Student: The target is a protease inhibitor I42 family protein from Cyclobacteriaceae: MKTPMENRILEINENWHGQTVTLNKGDYLNIKLIENPSTGFSWEISEMDDTQFKVTEDTVSNQMKGEFGASIEKVIQLKALKSGISSLEIIYKRPWEKGSQENKIFIELVVQ

The starting binder is an antibody Fv, numbered sequentially along each chain: VH: EVQLVESGGGLVQPGGSLRLSCAASGFTIRGSIMHWVRQAPGKGLEWVGLIVPNIGFTIYDPKFQDRATISADNSKNTAYLQMNSLRAEDTAVYYCARQQIRSFEYWGQGTLVTVSS VL: DIQMTQSPSSLSASVGDRVTITCRASRDIGKKLNWYQQKPGKAPKVLIYYADNLQEGVPSRFSGSGSGTDYTLTISSLQPEDFATYYCLQHYGNSFTFGQGTKVEIK

This is the structural model for those sequences.
Amino acid sequence: MKTPMENRILEINENWHGQTVTLNKGDYLNIKLIENPSTGFSWEISEMDDTQFKVTEDTVSNQMKGEFGASIEKVIQLKALKSGISSLEIIYKRPWEKGSQENKIFIELVVQ
Amino acid sequence: EVQLVESGGGLVQPGGSLRLSCAASGFTIRGSIMHWVRQAPGKGLEWVGLIVPNIGFTIYDPKFQDRATISADNSKNTAYLQMNSLRAEDTAVYYCARQQIRSFEYWGQGTLVTVSS
Amino acid sequence: DIQMTQSPSSLSASVGDRVTITCRASRDIGKKLNWYQQKPGKAPKVLIYYADNLQEGVPSRFSGSGSGTDYTLTISSLQPEDFATYYCLQHYGNSFTFGQGTKVEIK
């Protein structure tokens, strides 16, 4: 069955660590992650199969309170390009400090 | 507690078929990626293929592509391996495994298939 | 199709020895490589995933390293329970390939 809305937008967060996300080719995946910018840590993709996915957005939101020390939401958007399975690794680190990583998230990605 | 139990092994004649089951408990296979791996006696591990039970998507090692079928019944929480046109070199212990964080963290204890005339 | 060459096929070592095992891929696999330990009559057990991440509950004497085509498992001080067969597994893209295995035996 062909549908007029073939490109869905799916959402996940850091609680999806170790879980599997299934997508159709052309779908978007929004990965919503919480940062505390006063610490200097931010979420970064450290591994992705770029034949299967493309980053289409990498933005932060000021919708959370903008107080000094307040948490903010980072959104990484991926577009699914090619059928297959792969793993996504996202790390929480200080960009200027090698070996500073505090946390990792692994997500299993399936595109059909 | 996560458990995987393979069954359906035994003696099969050359040219025959096998149908193995991997019954899962402690988790729902629908949300997982399930693999089949085999090991001939005294030999190394061989990857056979995988299934994503949620959508029925399968991938096989090219060596098995034309003889193997992996399937799942989500209502029974069970994955299956069918292999046809069996030969002596298909004699092996067959394992199922659950993928987690790009690794096979949970394995069954395996079921032996012997192909002999 | 990605081929894995694991070496050595066997080795003899004493308790306390430093042991290294290597895997070479036929192409760059981007650290998509795991290490497994298998004892006789048992299913394999994952030690290292994604080349250099230690699996929870695995002793810190195990470590993994490498990039591109060349990867190494190291046991810094061999213990009696480490006598086993070790396998690498590449998982690049839609491909999964085990190395041939390395049997670690008591000297």
């Amino acid at each position: 069955m062909k549908t007029p809305m073939e490109n869905r937008i799916l959402e996940i967060n850091e609680n999806w660590h170790g879980q599997t996300v299934t997508l159709n080719k052309g779908d978007y995946l929004n990965i919503k992650l919480i940062e505390n910018p006063s610490t200097g840590f931010s979420w970064e993709i450290s591994e992705m199969d770029d034949t299967q996915f493309k980053v289409t957005e990498d933005t932060v939101s000021n919708q959370m309170k903008g107080e000094f020390g307040a948490s903010i939401e980072k959104v990484i958007q991926l577009k699914a390009l090619k059928s297959g399975i792969s793993s996504l690794e996202i790390i929480y680190k200080r960009p200027w400090e090698k070996g500073s990583q505090e946390n990792k998230i692994f997500i299993e990605l399936v595109v059909q | 507690e996560v458990q995987l139990v393979e069954s359906g092994g035994g003696l099969v004649q050359p040219g025959g078929s096998l149908r193995l089951s991997c019954a899962a408990s402690g988790f729902t296979i629908r949300g997982s990626i399930m693999h089949w791996v085999r090991q001939a006696p005294g030999k190394g591990l061989e990857w056979v293929g995988l299934i994503v039970p949620n959508i029925g998507f399968t991938i096989y090692d090219p060596k098995f592509q034309d003889r193997a079928t992996i399937s799942a019944d989500n209502s029974k929480n069970t994955a299956y391996l069918q292999m046809n046109s069996l030969r002596a070199e298909d004699t092996a212990v067959y394992y199922c495994a659950r993928q987690q964080i790009r690794s096979f963290e949970y394995w069954g204890q395996g079921t032996l298939v012997t192909v002999s005339s | 199709d990605i081929q894995m060459t694991q070496s050595p096929s066997s080795l003899s070592a004493s308790v306390g020895d430093r042991v290294t095992i290597t895997c070479r891929a036929s192409r760059d696999i981007g650290k998509k490589l795991n290490w497994y330990q298998q004892k006789p009559g048992k299913a394999p057990k994952v030690l290292i995933y994604y080349a250099d991440n230690l699996q929870e509950g695995v002793p810190s004497r195990f470590s993994g390293s490498g990039s591109g085509t060349d990867y190494t498992l190291t046991i810094s001080s061999l213990q009696p329970e480490d006598f086993a067969t070790y396998y690498c597994l590449q998982h690049y893209g839609n491909s999964f390939t085990f190395g041939q295995g390395t049997k670690v035996e008591i000297k």

Where do they meet?

Tutor: Mostly along the target's strands. Heavy-chain Val52, Ile55, Phe57 and Ile59 in CDR-H2 cover a patch around target Ile85 and Val110. CDR-H3 lies against target Ser86, Ser87, Phe106 and Glu108, while the light chain reaches target Glu47, Ile85 and Phe106. These structures, and every verdict on binding, are computed rather than measured.

Student: What does light-chain Lys32 to His do?

Tutor: Predicted binding is essentially unchanged. This CDR-L1 lysine forms a salt bridge with target Glu47, whereas histidine only grazes target Glu47 and Ser87. Heavy-chain Ile101 gains contact with target Gly18, so the bridge may be dispensable or its loss offset. The starting design remains the current lead.

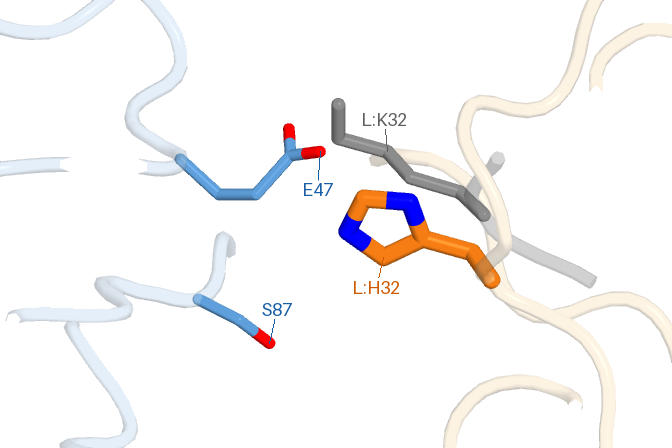
Light-chain Lys32 to His, with the old side chain gray, the new one orange, and target Glu47 and Ser87 blue. Dashes in these pictures mark polar contacts in a single prediction; a bond that most other predictions lack is treated as absent in the text.

Student: And heavy-chain Phe57 to Trp with light-chain Tyr50 to Phe?

Tutor: That variant ranks far lower. In the current lead, heavy-chain Phe57 rests on target Gly84, Ile85 and Val110, and light-chain Tyr50 on target Glu47. The variant cannot be placed reliably, so crowding by the larger ring and loss of the hydroxyl are only possible causes.

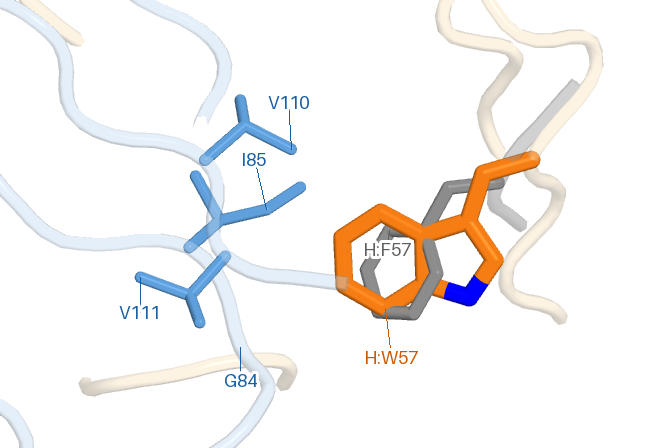
Heavy-chain Phe57 to Trp, beside target Gly84, Ile85 and Val110.

Student: What about heavy-chain Gln100 to Asn?

Tutor: It ranks about level and is not kept. This CDR-H3 glutamine has no lasting contact with the target, and the shorter amide merely brushes target Gly18.

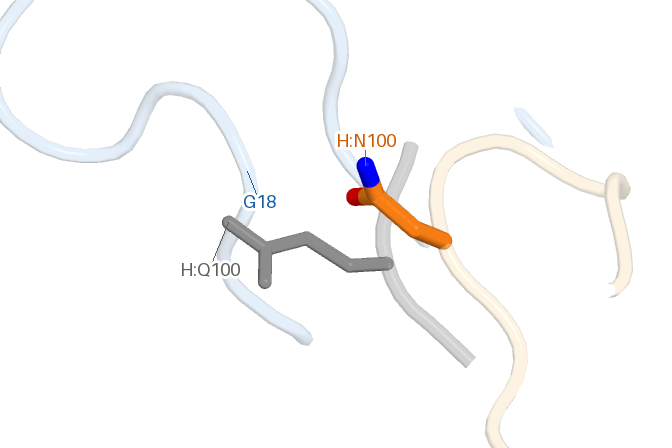
Heavy-chain Gln100 to Asn, near target Gly18.

Student: How about heavy-chain Leu50 to Asp and Ile101 to Glu, with light-chain Tyr50 to Gln?

Tutor: Predicted binding is sharply reduced, with no trustworthy pose. Originally the leucine skims target Ile85, the isoleucine leans on target Phe106, and the tyrosine meets target Glu47. Carboxylates probably suit those nonpolar neighbours poorly, especially with target Glu108 nearby, but no single substitution can be blamed.

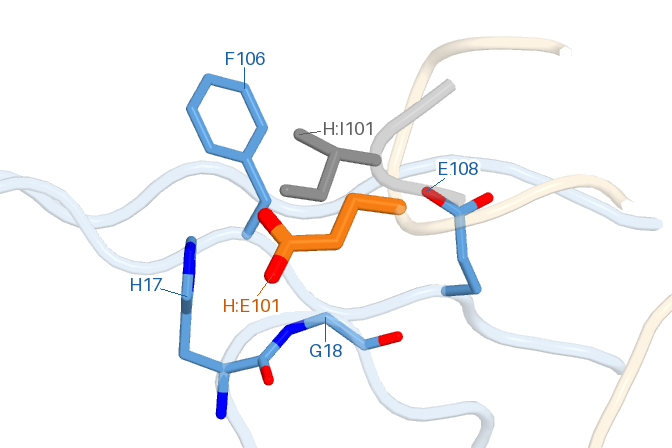
Heavy-chain Ile101 to Glu, overlaid on the earlier design's pose, with target Gly18, Phe106 and Glu108.

Student: Heavy-chain Gly31 to Tyr, Ile33 to Tyr and Ile59 to Leu?

Tutor: This variant underperforms badly in silico. Both CDR-H1 positions start at the edge of target Thr20, with heavy-chain Ile33 also near target Glu108 and Val110, while heavy-chain Ile59 sits against target Ile85. The tyrosines may be too bulky, though there is no dependable model to show it.

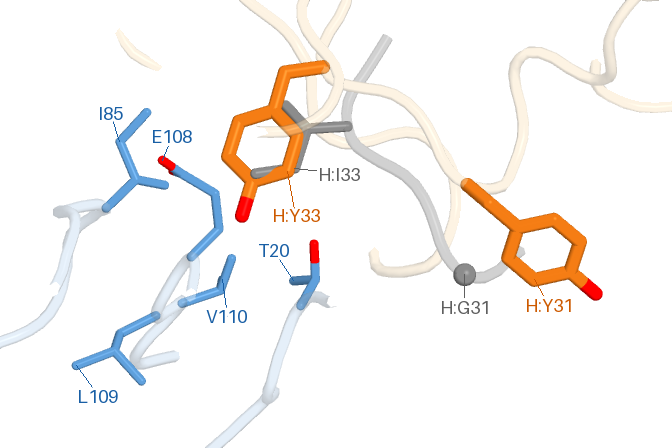
Heavy-chain Ile33 to Tyr and Gly31 to Tyr, with target Thr20, Glu108 and Val110.

Student: What of heavy-chain Ile101 to Val, with light-chain Gly30 to Asn and Lys32 to Arg?

Tutor: The ranking hardly moves, so the current lead stays. Valine preserves the contact with target Phe106 and makes a backbone hydrogen bond to target Glu108. Arginine retains the salt bridge to target Glu47, while asparagine loses glycine's faint contact there. The main chemistry seems conserved.

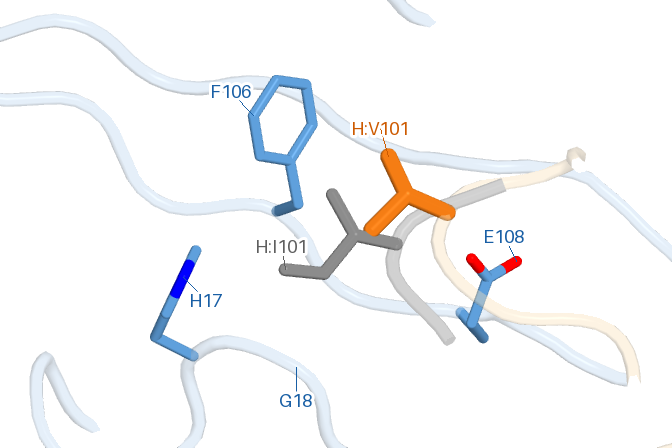
Heavy-chain Ile101 to Val, with target Gly18, Phe106 and Glu108.

Student: And light-chain Gly93 to Leu?

Tutor: It ranks lower. This CDR-L3 glycine lies just within reach of target Asp49 and Ile85. The variant's pose is uncertain, but a greasy side chain may be a poor neighbour for that aspartate.

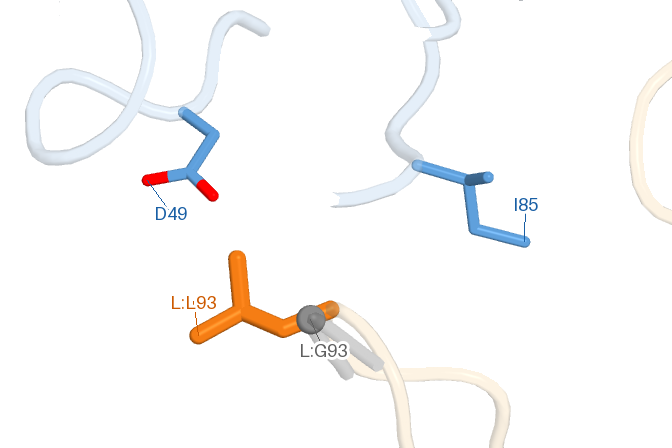
Light-chain Gly93 to Leu, beside target Asp49 and Ile85.

Student: Heavy-chain Leu50 to Ile and Phe57 to Leu, plus light-chain Tyr50 to Ser?

Tutor: Predicted binding is reduced. The variant reshapes a marginal contact with target Ile85 and removes the rings lying against target Val110 and Glu47. Lost aromatic packing is a plausible cause, but the new contacts cannot be modelled with confidence.

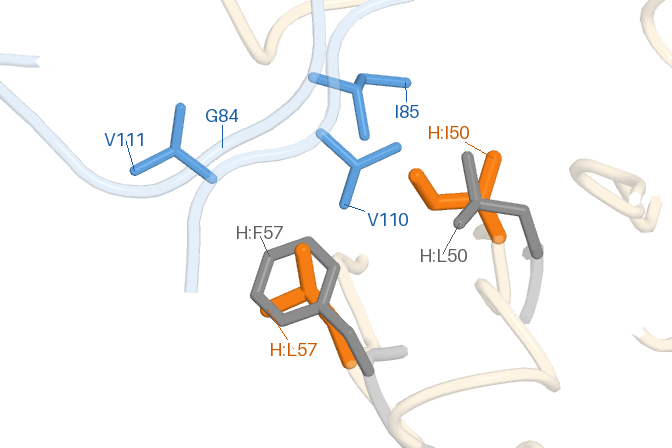
Heavy-chain Phe57 to Leu and Leu50 to Ile, with target Gly84, Ile85 and Val110.

Student: What about heavy-chain Arg102 to Phe with light-chain Gly93 to Arg?

Tutor: This variant ranks higher and becomes the current lead. Phenylalanine keeps the CDR-H3 contacts with target Ser86, Ser87 and Glu108, including the backbone hydrogen bond, and adds target Ile85. The new arginine forms a salt bridge with target Asp49. Elsewhere, packing grows at target Gly18, Glu47 and Glu108, while heavy-chain Phe57 and light-chain Phe96 lose theirs against target Ile85. Either substitution could be responsible, though the contrast with leucine suggests that charge matters at light-chain position 93.

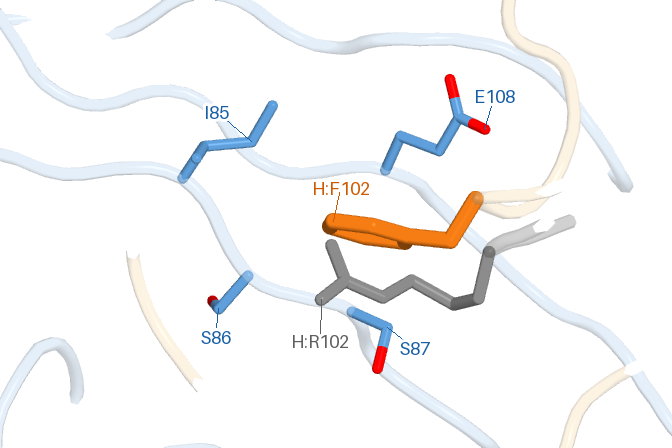
Heavy-chain Arg102 to Phe, with target Ile85, Ser86, Ser87 and Glu108.

Student: From there, heavy-chain Phe57 to Gln and Phe102 to Tyr, with light-chain Tyr49 to Val?

Tutor: It ranks far below the current lead and has no convincing pose. It removes the CDR-H2 ring from target Gly84 and Val110, removes a light-chain framework ring from target Phe106, and adds a hydroxyl to the ring beside target Ile85. Any of these could disturb the packing.

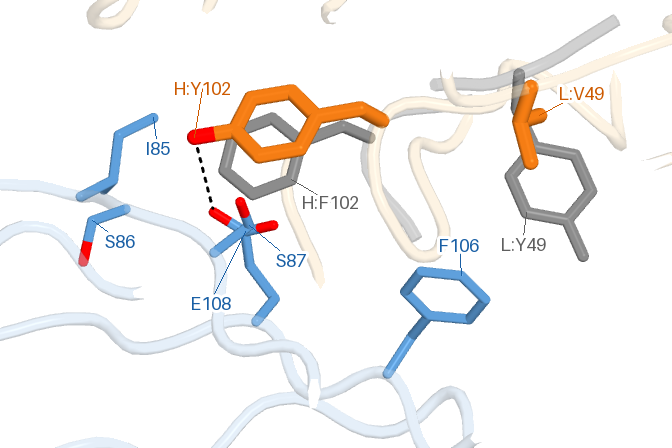
Heavy-chain Phe102 to Tyr and light-chain Tyr49 to Val, with target Ile85, Ser87, Phe106 and Glu108.

Student: Light-chain Gly30 to Arg?

Tutor: Predicted binding is improved, and the substitution is carried forward. The glycine has no stable contact by now, whereas arginine reaches from CDR-L1 to form a salt bridge with target Glu47. Asparagine made no such contact earlier, so length and positive charge probably explain the gain.

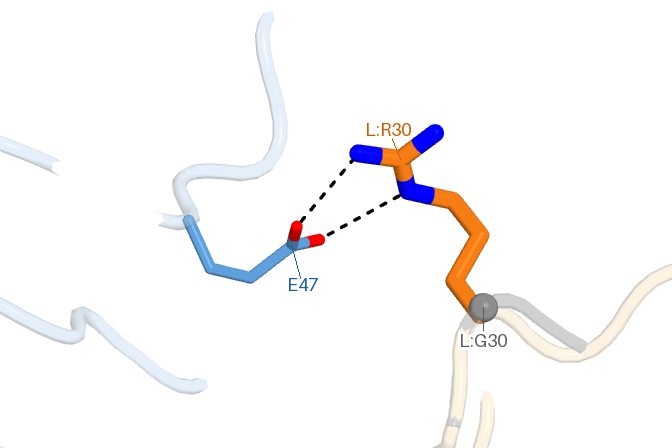
Light-chain Gly30 to Arg, beside target Glu47.

Student: And heavy-chain Gly56 to Asn and Gln99 to Asn, with light-chain Lys32 to His?

Tutor: Together they outperform the current lead in silico, and all are kept. Heavy-chain position 56 stays off the target, and heavy-chain Asn99 retains glutamine's hydrogen bond to target Glu108. Histidine rests against target Glu47 in place of lysine's salt bridge, perhaps affordable because light-chain Arg30 supplies one. These contacts do not clearly explain the gain.

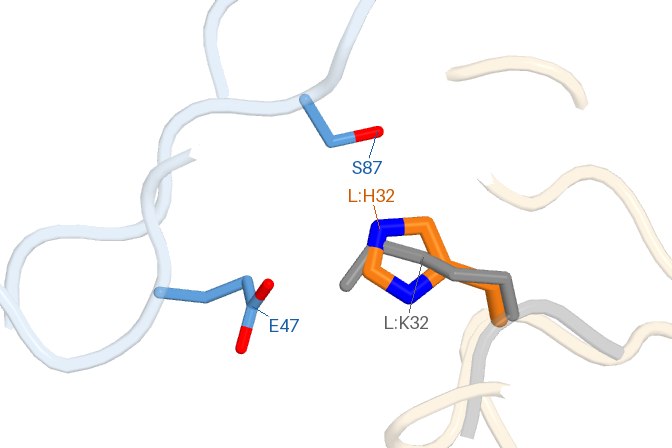
Light-chain Lys32 to His, with target Glu47 and Ser87.

Student: Heavy-chain Gln100 to Thr and Ile101 to His, with light-chain Tyr49 to Leu?

Tutor: Predicted binding is greatly reduced. The isoleucine fits against target Gly18 and Phe106, with a backbone hydrogen bond to target Glu108; histidine only skims target Phe106. Leucine loses tyrosine's contact with that same ring, and threonine loses glutamine's slight contacts. Uncovering target Phe106 seems the likeliest cause.

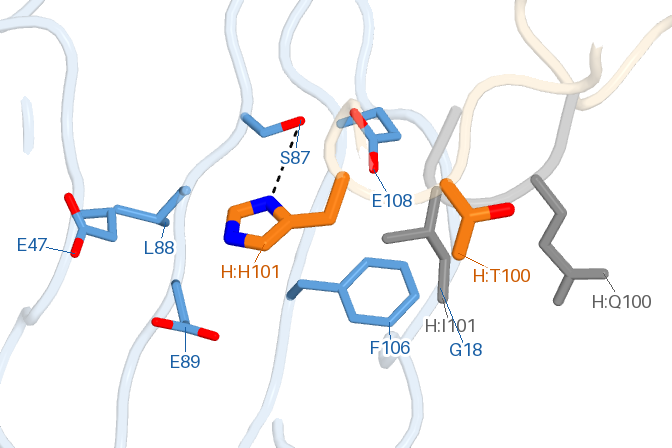
Heavy-chain Ile101 to His and Gln100 to Thr, with target Gly18, Phe106 and Glu108.

Student: What about heavy-chain Ile29 to Phe and Asn54 to Glu?

Tutor: They rank about even with the current lead, which stands. The CDR-H1 position engages the target in neither form, and in CDR-H2 glutamate maintains asparagine's hydrogen bond to target Thr22.

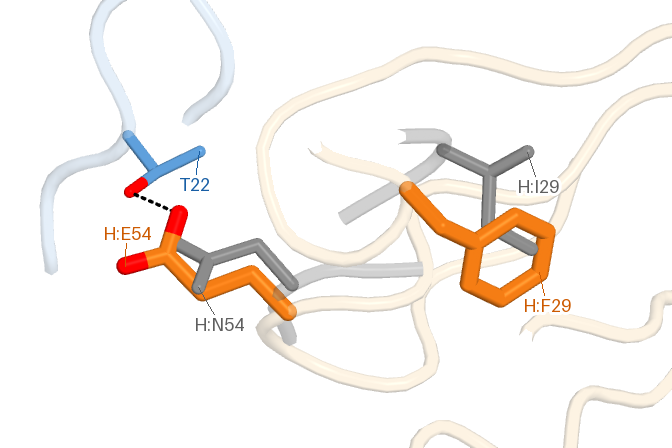
Heavy-chain Asn54 to Glu and Ile29 to Phe, with target Thr22.

Student: Light-chain Gln55 to Asn?

Tutor: Predicted binding is effectively unchanged, and glutamine stays. Neither amide makes a persistent target contact from this CDR-L2 position.

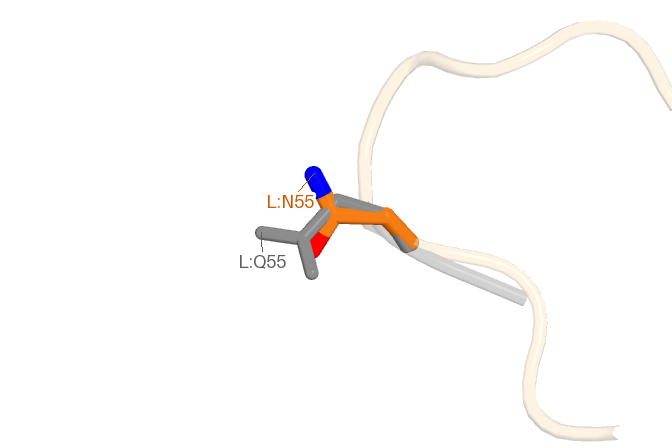
Light-chain Gln55 to Asn, with no target residue close enough to draw.

Student: Heavy-chain Ser32 to Gln, Thr58 to Lys and Phe104 to Leu?

Tutor: The variant ranks much the same and is not adopted. These positions lie in CDR-H1, CDR-H2 and CDR-H3 respectively, yet none holds the target before or after, which probably explains the tolerance.

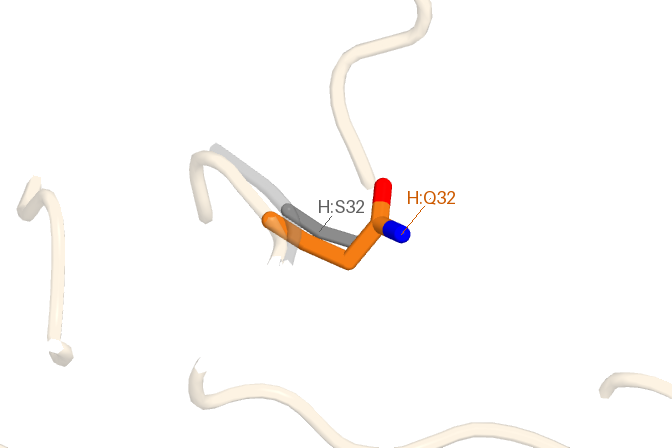
Heavy-chain Ser32 to Gln, with no target residue within drawing range.

Student: And heavy-chain Phe104 to Leu alone?

Tutor: It roughly ties in silico, leaving the current lead in place. Neither side chain engages the target. A hydrogen bond from light-chain Asn53 to target Lys104 disappears, which suggests that this bond contributes little.

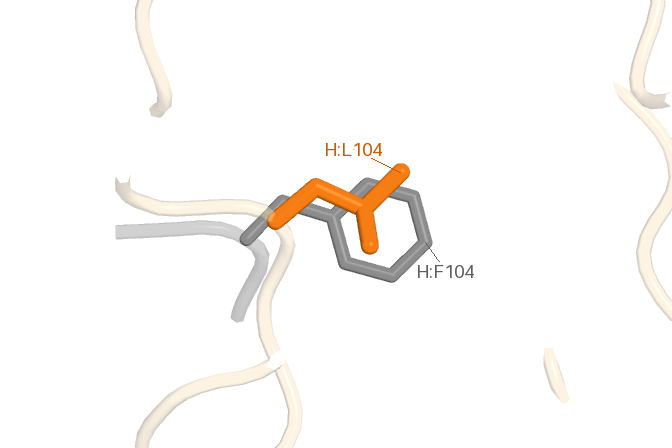
Heavy-chain Phe104 to Leu, with no target residue near enough to show.

Student: Which design ranks highest overall?

Tutor: The one carrying heavy-chain Gly56 to Asn, Gln99 to Asn and Arg102 to Phe, with light-chain Gly30 to Arg, Lys32 to His and Gly93 to Arg. It ranks far higher than the start, and its interface is predicted with moderate confidence. Its sequence is: VH: EVQLVESGGGLVQPGGSLRLSCAASGFTIRGSIMHWVRQAPGKGLEWVGLIVPNINFTIYDPKFQDRATISADNSKNTAYLQMNSLRAEDTAVYYCARNQIFSFEYWGQGTLVTVSS VL: DIQMTQSPSSLSASVGDRVTITCRASRDIRKHLNWYQQKPGKAPKVLIYYADNLQEGVPSRFSGSGSGTDYTLTISSLQPEDFATYYCLQHYRNSFTFGQGTKVEIK

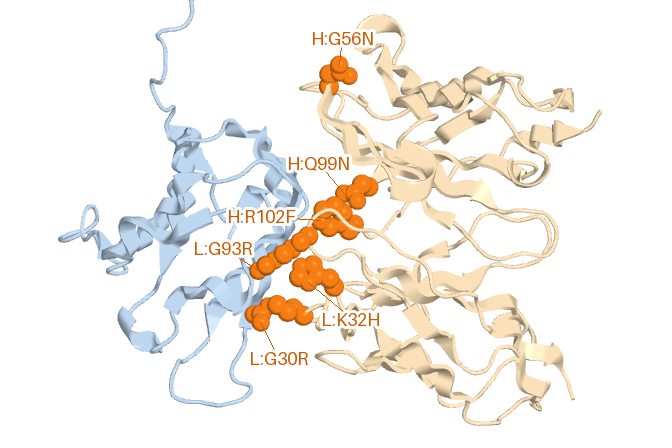
The whole final complex, with the target pale blue, the binder pale orange, and side chains that differ from the start as orange spheres.

Student: So what does this target want from a binder?

Tutor: The predictions favor long, positive side chains facing its acidic residues. In the final model, light-chain Arg30 pairs with target Glu47, and light-chain Arg93 with target Asp49 and Asp50. Only the former's benefit is shown in isolation.

They also favor nonpolar and aromatic cover over the strands: heavy-chain Ile101 and light-chain Tyr49 and Tyr50 around target Phe106, heavy-chain Val52, Phe57 and Ile59 over target Val110 and Ile85, and heavy-chain Phe102 against target Ser87. Target Glu108 takes hydrogen bonds from heavy-chain Asn99 and the CDR-H3 backbone.

They disfavor leucine at light-chain position 93, as well as variants that replace those rings, put glutamate or histidine at heavy-chain position 101, or add tyrosines at heavy-chain positions 31 and 33, although these latter warnings rest on combined substitutions. Changes confined to positions away from the target leave predicted binding about where it is.